# Nanobody replacements against a Pseudomonas putative quinol monooxygenase

The target is a putative quinol monooxygenase from Pseudomonas.

Target sequence: MNSTHLTVIRAQSDCAERLGVRLHDLLAPARAQAGCLGFEIRQAADDPMAWWLSGTWGSPGAMQQYFAAPWLQRVLDQALAEGLIGSLACPEQAA

Starting nanobody, numbered sequentially along the chain: QVQLQESGGGLVQAGGSLRLSCAVSGSGLIIVNVDWYRQAPGKQRELVASLFFYYITRYADSVKGRFTITRDNAKNTVYLQMNSLKPEDTAVYYCHAGVFLDGSPEGFYRYWGQGTQVTVSS

Computed backbone of the complex, before any changes:
Amino acid sequence: MNSTHLTVIRAQSDCAERLGVRLHDLLAPARAQAGCLGFEIRQAADDPMAWWLSGTWGSPGAMQQYFAAPWLQRVLDQALAEGLIGSLACPEQAA
Amino acid sequence: QVQLQESGGGLVQAGGSLRLSCAVSGSGLIIVNVDWYRQAPGKQRELVASLFFYYITRYADSVKGRFTITRDNAKNTVYLQMNSLKPEDTAVYYCHAGVFLDGSPEGFYRYWGQGTQVTVSS
Repeated sequence: MNSTHLTVIRAQSDCAERLGVRLHDLLAPARAQAGCLGFEIRQAADDPMAWWLSGTWGSPGAMQQYFAAPWLQRVLDQALAEGLIGSLACPEQAA
Repeated sequence: QVQLQESGGGLVQAGGSLRLSCAVSGSGLIIVNVDWYRQAPGKQRELVASLFFYYITRYADSVKGRFTITRDNAKNTVYLQMNSLKPEDTAVYYCHAGVFLDGSPEGFYRYWGQGTQVTVSS
């Protein structure tokens, strides 16, 4: 069963474009990872400070490997160190 | 069915240490994030520490350098190591976990534990 996991990363004030540039570094490694069926990054149309990461995974194991990936950690650590990130959240889904 | 159980609370003297555990039980689950909150009598619940994914940690200023959040994926358990405790840390501590449940197309849910009391005597 394919599952899509959503993450919303909100930029600090005046950092939306810079955050977007950093997050786009995730596209190649995410799409190359085993079990990735799709990975997209989109800026919210009604809130330019919000960036959505949408990953579709073919197994729970592939999703866990993504959450633990060193390349994901490096990109997010760099964005945090540059002061670009205001918050990270995963939207709750209906049961 | 997902359940969160906090443990490790108790009475400790100021300057002491405690390690809280938040055990997440259920089948087919992946823990995405865990937050620790605390609520002292007469106060609003406040965020203390956050672990997002497997490595992104953030802490309230009042606990930085004293508290450390970690996870043990084999046990589906997240820990809060609390050192150099102060009477001001007295509160009920709650874990709040974001969990992905296999078998649902968008199966991300959030659950609260029931809380564990930490009392720091002067």

All structures and outcomes here are computed rather than measured, so the predicted effects on binding may be mistaken.

## Round 1: F53R

How does F53R, in the binder's CDR2, compare with the starting design?

Prediction: It is far inferior by the score, so the starting design remains the current lead. F53 packs against the target's helical F67, L72 and L76, whereas the arginine variant has no reliable pose. This greasy patch probably cannot accommodate a charge.

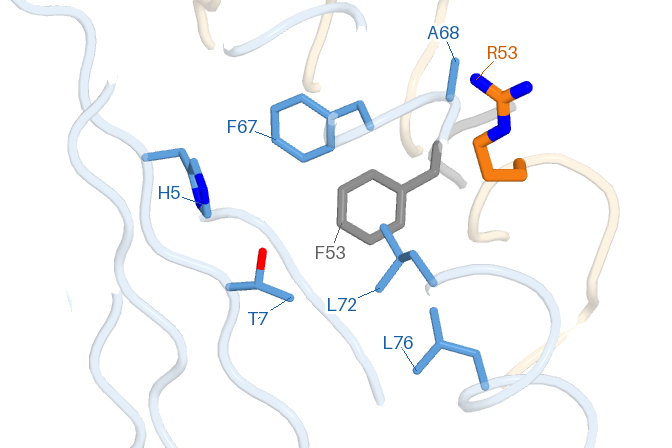
F53R near target F67, L72 and L76, with the old side chain gray, the new one orange and target residues blue. Here and below, any dashes link polar atoms that lie close in one sampled model; the discussion ignores those that don't recur across predictions.

## Round 2: I30T + Y54R + R110N

What follows from I30T + Y54R + R110N, one replacement in each CDR?

Prediction: The trio is far inferior by the score and is dropped. Originally, I30 touches target P60, Q64 and F67, Y54 hydrogen-bonds to Q64 and touches F67 and A68, and R110 bonds to the C90 backbone. The variant cannot be placed with confidence, and no single replacement can be blamed.

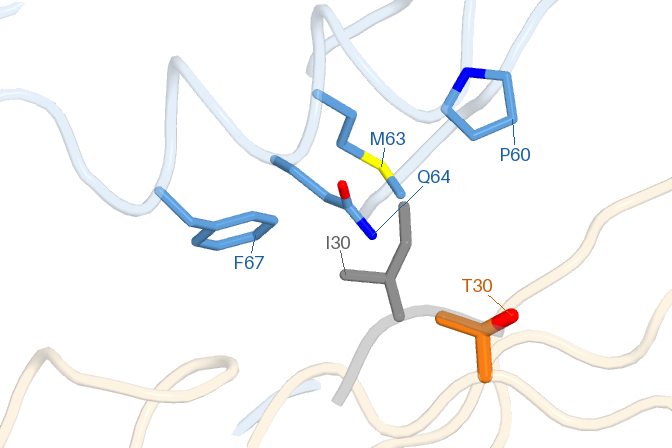
I30T beside target P60, M63, Q64 and F67.

## Round 3: Y109K

How does the design fare with Y109K in CDR3?

Prediction: Superior by the score, it becomes the current lead. The tyrosine only grazes target E92, Q93 and A95, and the lysine grazes the first two. Binder Y55 also leaves target A68. These contacts explain little, though a positive charge near acidic E92 may help.

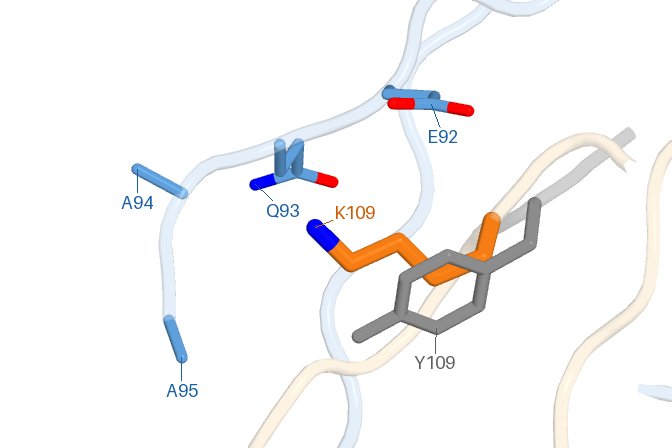
Y109K beside target E92, Q93, A94 and A95.

## Round 4: Y55S

What does Y55S do in CDR2?

Prediction: It is superior by the score and is carried forward. Tyrosine merely rests against the target's helical Q73, while serine keeps that contact and adds a hydrogen bond. Binder F53 also gains target H5 and C90. A small hydroxyl side chain seems to suit the glutamine and may let the loop settle closer.

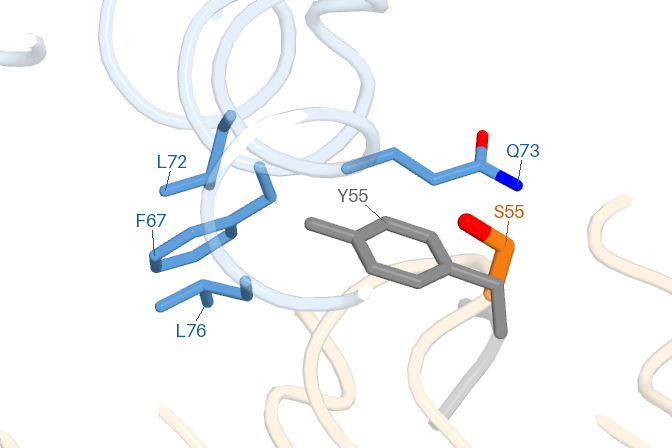
Y55S with target F67, L72, Q73 and L76.

## Round 5: V34A + Y54R + D102P

Where does V34A + Y54R + D102P, spanning all three CDRs, stand against the current lead?

Prediction: The combination is superior by the score, and all three replacements stay. Neither residue at binder position 34 steadily touches the target. Y54 lies against target F67 and A68; R54 keeps A68 and forms a backbone-to-backbone hydrogen bond with F67. Proline, like aspartate, meets target P60, and binder S55 gains a backbone bond to Q73. The credit cannot be divided among the three.

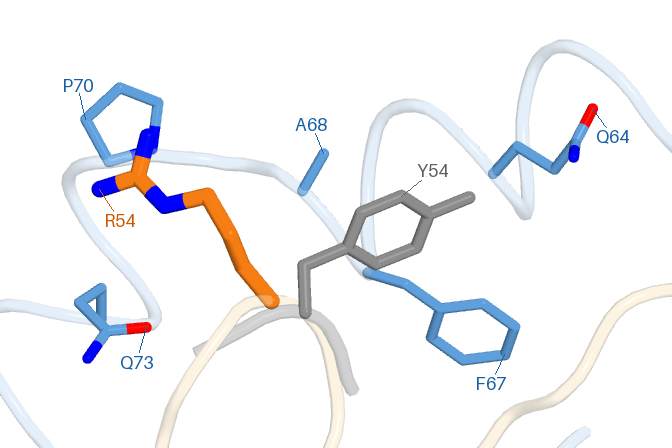
Y54R with target Q64, F67, A68, P70 and Q73.

## Round 6: V32I

What is the effect of V32I in CDR1?

Prediction: The result is inferior by the score, so valine stays. Both side chains touch target H5 and F67, but with isoleucine, binder I30 loses F67. The extra carbon may crowd a space that valine already fills.

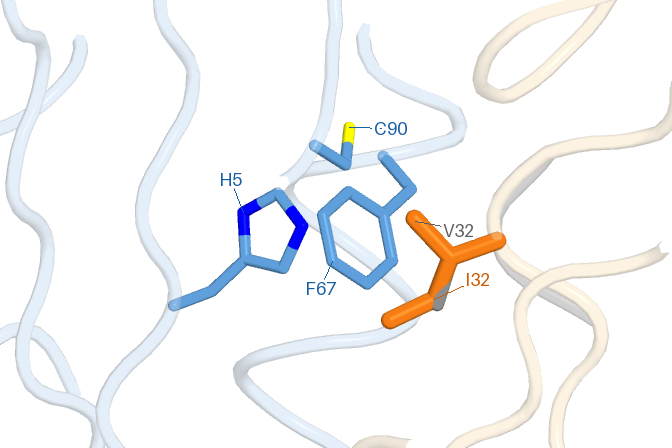
V32I beside target H5, F67 and C90.

## Round 7: P102V

How does P102V in CDR3 compare?

Prediction: The two designs are about level by the score, and proline is retained. Either residue rests on the target's helical P60, which suggests that this contact does not require proline's rigid ring.

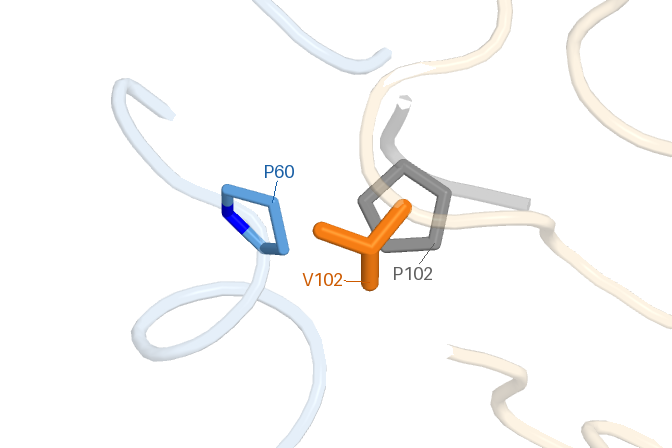
P102V next to target P60.

## Round 8: R54V

What happens with R54V in CDR2?

Prediction: By the score it is far inferior, and arginine remains. Valine still touches target A68 but loses the backbone bond to F67. Binder S55 loses its backbone bond to Q73, and F53 leaves target T7 and C90, although F52 picks up T7. Valine branches close to the backbone, which may distort the loop.

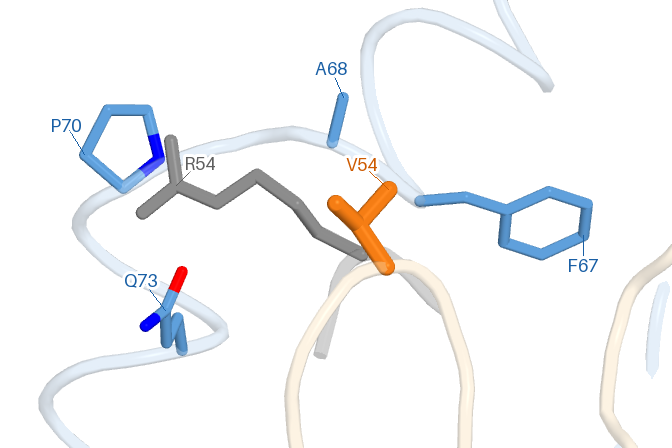
R54V with target F67, A68, P70 and Q73.

## Round 9: R110N

How does R110N, in CDR3, fare alone?

Prediction: This variant is superior by the score and takes over as the current lead. Like arginine, asparagine bonds to the target's C90 backbone, touches E92 and bonds to it through its own backbone. Elsewhere, binder N33 gains C90 and F100 gains P60, while I30 loses F67 and F108 loses P91 and E92. The cause is unclear, though a shorter side chain may hold the same bonds at less cost in flexibility.

With Y54R and R110N both in the current lead, I30T is the likeliest culprit in round 2, although it is never tested alone.

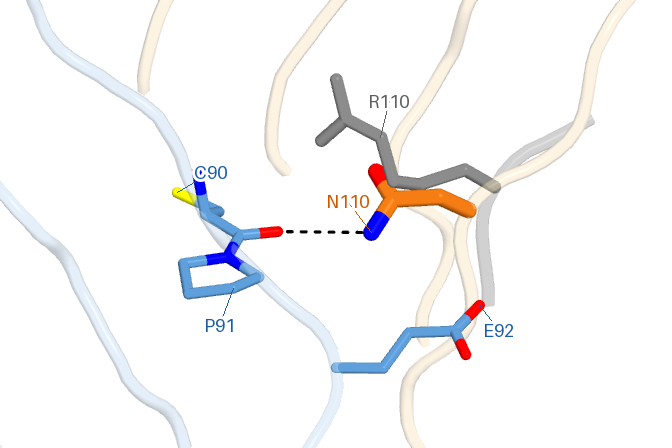
R110N beside target C90, P91 and E92.

## Round 10: V32N + I56Y + R58L

What comes of V32N + I56Y + R58L, across CDR1 and CDR2?

Prediction: Far inferior by the score, the set is discarded. In the current lead, V32 touches target H5 and F67, I56 touches Q73, L76 and D77, and R58 lies on L80 and L88 while bonding to the I85 and G86 backbone. No dependable pose emerges for the variant, so the individual effects are unknown.

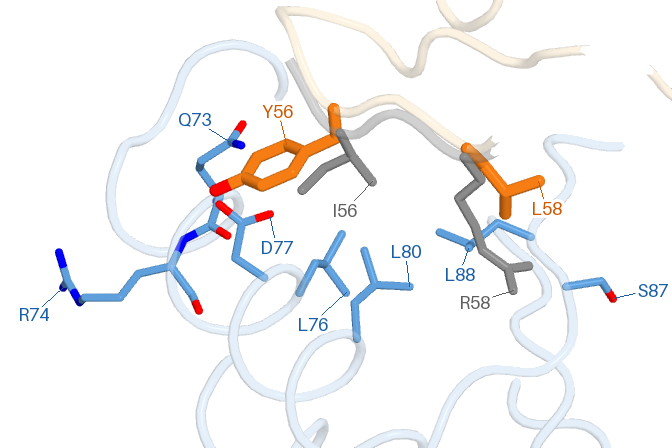
I56Y and R58L, with the variant overlaid on the earlier design's pose, near target Q73, L76, D77, L80 and L88.

## Round 11: F53L

How does the design respond to F53L in CDR2?

Prediction: It is far inferior by the score, and phenylalanine stays. The ring spans target H5, T7, F67, L72, L76 and C90, bridging strand and helix, whereas leucine reaches only F67 and L72. Binder S55 also loses its backbone bond to Q73. Hydrophobicity alone appears insufficient to fill this pocket.

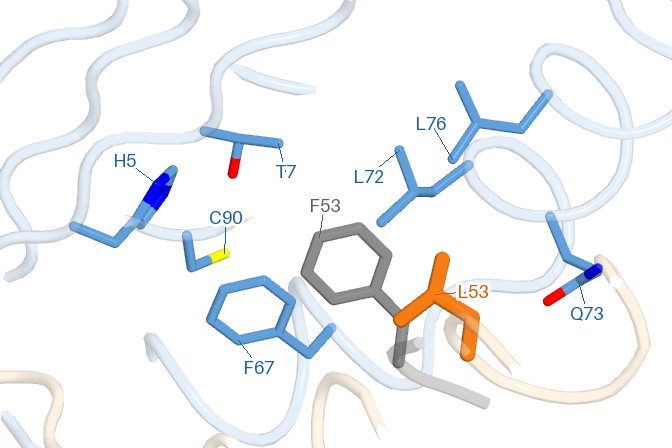
F53L among target H5, T7, F67, L72, L76 and C90.

## Round 12: F52L

What about F52L, the neighboring CDR2 position?

Prediction: This replacement is inferior by the score and is not kept. F52 covers target L88, A89 and C90, along a strand and into the following loop. Leucine holds only L88, and binder F53 loses C90 too. A broad ring probably covers this stretch more fully.

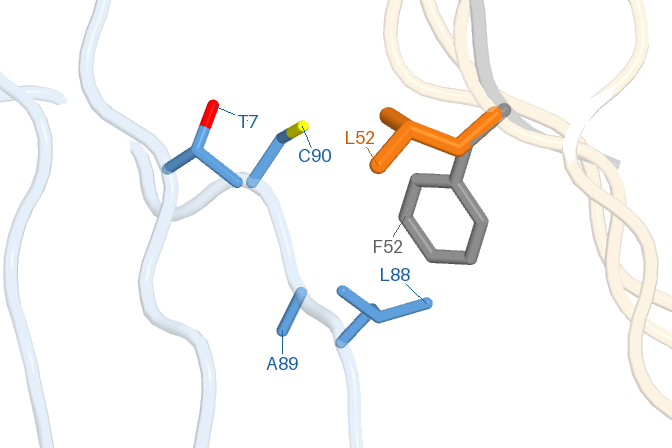
F52L with target T7, L88, A89 and C90.

## Round 13: F53I

How does F53I in CDR2 measure up?

Prediction: The current lead stands, as the variant is far inferior by the score. Like leucine, isoleucine keeps only target F67 and L72 from the ring's contacts, and binder S55 again loses its backbone bond to Q73. Binder F52 gains L76 but gives up A89. Both aliphatic replacements point to a need for phenylalanine's reach and flat shape.

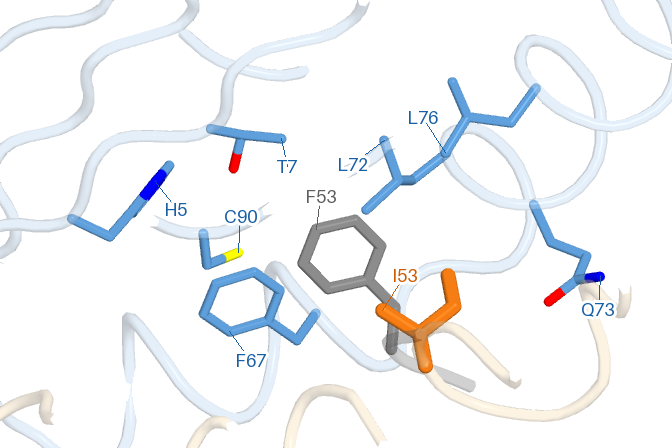
F53I among target H5, T7, F67, L72, L76 and C90.

## Round 14: F108W

What does F108W do in CDR3?

Prediction: It proves far inferior by the score and is dropped. Tryptophan keeps phenylalanine's contacts with target H5 and C90, adds E92, and hydrogen-bonds to the C90 and P91 backbone. Those gains do not explain the outcome. Binder F53 loses C90, however, so the larger ring may disturb the neighboring packing.

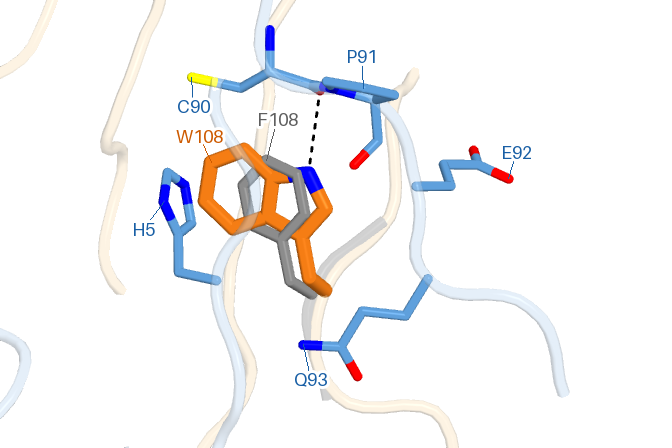
F108W with target H5, C90, P91, E92 and Q93.

## Round 15: F52I + R54E + I56F

How does F52I + R54E + I56F, all within CDR2, compare?

Prediction: Together they are far inferior by the score, and none is adopted. I52 keeps target L88 but loses A89 and C90, while E54 preserves arginine's contacts with F67 and A68. F56 retains L76 and D77, adds L80 and L88, and trades packing on Q73 for a backbone bond. Binder F53 loses C90. The thinner coverage at position 52 echoes round 12, but no replacement is isolated here.

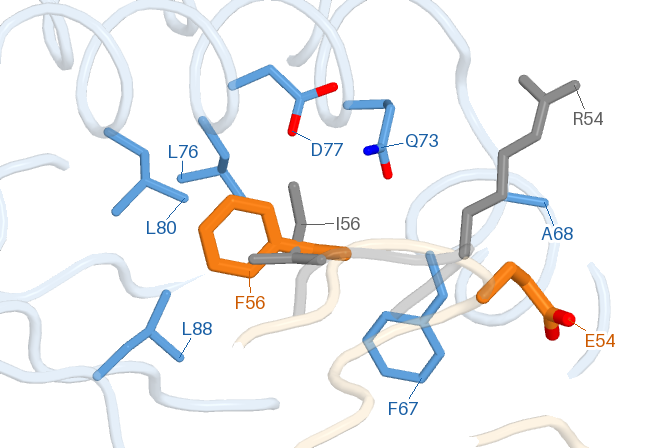
I56F and R54E with target F67, A68, Q73, L76, D77, L80 and L88.

## Round 16: P102S

What is the outcome of P102S in CDR3?

Prediction: By the score it is essentially unchanged, so proline stays. Serine also touches target P60. Nearby contacts shift, with binder I30 regaining F67 and F100 losing P60. Since proline, valine and serine perform alike, the position seems tolerant.

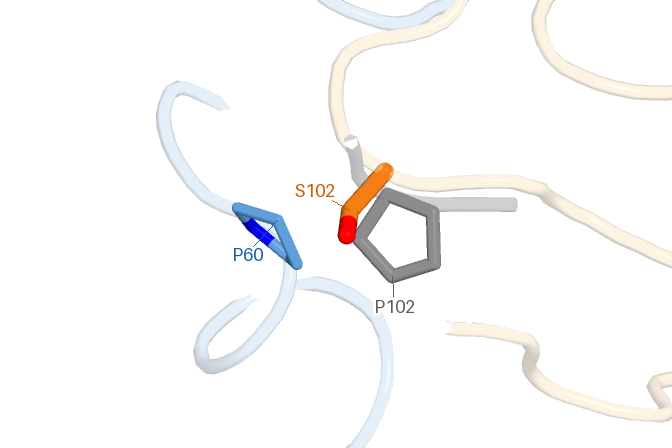
P102S next to target P60.

## Round 17: R58L

How does R58L, in CDR2, fare alone?

Prediction: It is superior by the score and joins the current lead. Leucine gives up arginine's hydrogen bonds to the target's I85 and G86 backbone but keeps L80 and L88, and binder F100 gains Q64. A nonpolar side chain plausibly suits these two leucines better than a charged one. Suspicion for round 10 therefore shifts toward V32N, I56Y or the combination.

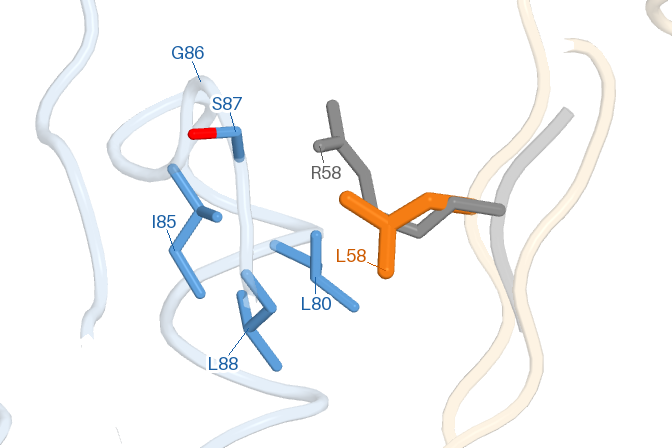
R58L with target L80, I85, G86, S87 and L88.

## Round 18: K109R

What difference does K109R make in CDR3?

Prediction: The variant is roughly equal by the score, and lysine is retained. Both long, positive side chains lie against target E92, consistent with either one suiting this acidic loop residue.

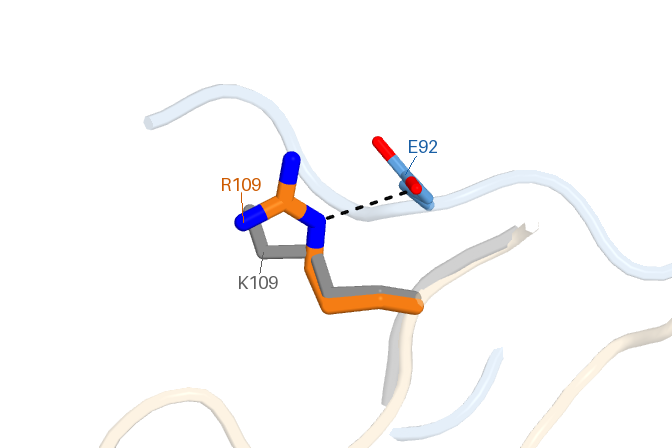
K109R next to target E92.

## Round 19: F108I

How does F108I in CDR3 compare with the current lead?

Prediction: Isoleucine is inferior by the score, so phenylalanine remains. It keeps target H5 but loses C90. Binder N33 also leaves C90, F53 leaves T7 and K109 leaves E92. Taken with F108W, this suggests a site that phenylalanine fits better than a smaller or larger residue.

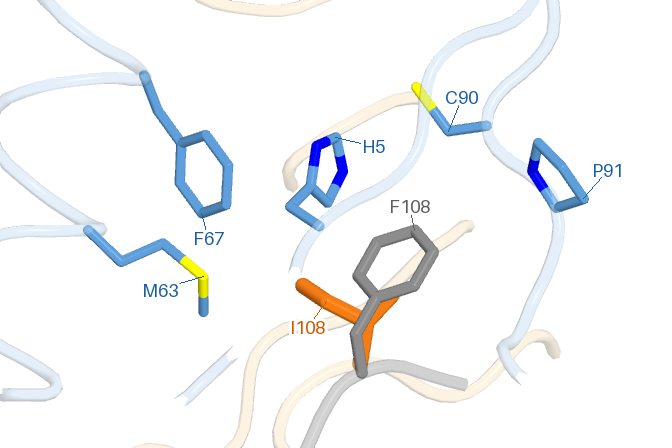
F108I with target H5, M63, F67, C90 and P91.

## The final design

The best design overall carries V34A + Y54R + Y55S + R58L + D102P + Y109K + R110N. It is far superior to the start by the score, and its interface is predicted with confidence.

Final sequence: QVQLQESGGGLVQAGGSLRLSCAVSGSGLIIVNADWYRQAPGKQRELVASLFFRSITLYADSVKGRFTITRDNAKNTVYLQMNSLKPEDTAVYYCHAGVFLPGSPEGFKNYWGQGTQVTVSS

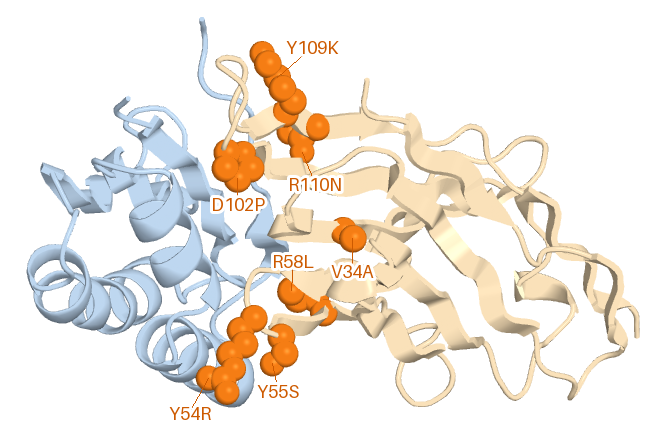
The final complex, with the target pale blue, the binder pale orange and side chains that differ from the start as orange spheres.

## What this target wants from a binder

The predictions favor an aromatic core. Binder F53 is the most demanding position tested, reaching from target H5 and T7 to F67, L72, L76 and C90. Phenylalanine is also preferred at 52, over target L88 to C90, and at 108, against H5 and C90. Binder F100 covers target P60, M63, Q64 and F67, though it is never varied.

Around that core, the predictions favor compact valine at binder position 32 and leucine at 58, facing target L80 and L88. Small polar residues suit 55, where serine bonds to target Q73, and 110, where asparagine bonds to the C90 backbone. Arginine at 54 supports a backbone bond to target F67, and either lysine or arginine serves at 109 beside E92. Position 102 accepts proline, valine or serine. I30 and I56 are sensible to retain, though each is replaced only in combinations.

The predictions argue against arginine at 53, aliphatic substitutes for the tested phenylalanines, extra bulk at 32 or 108, and valine at 54. Added hydrogen bonds are no guarantee of stronger predicted binding, and every variant that pulls binder F53 away from target C90 is inferior by the score.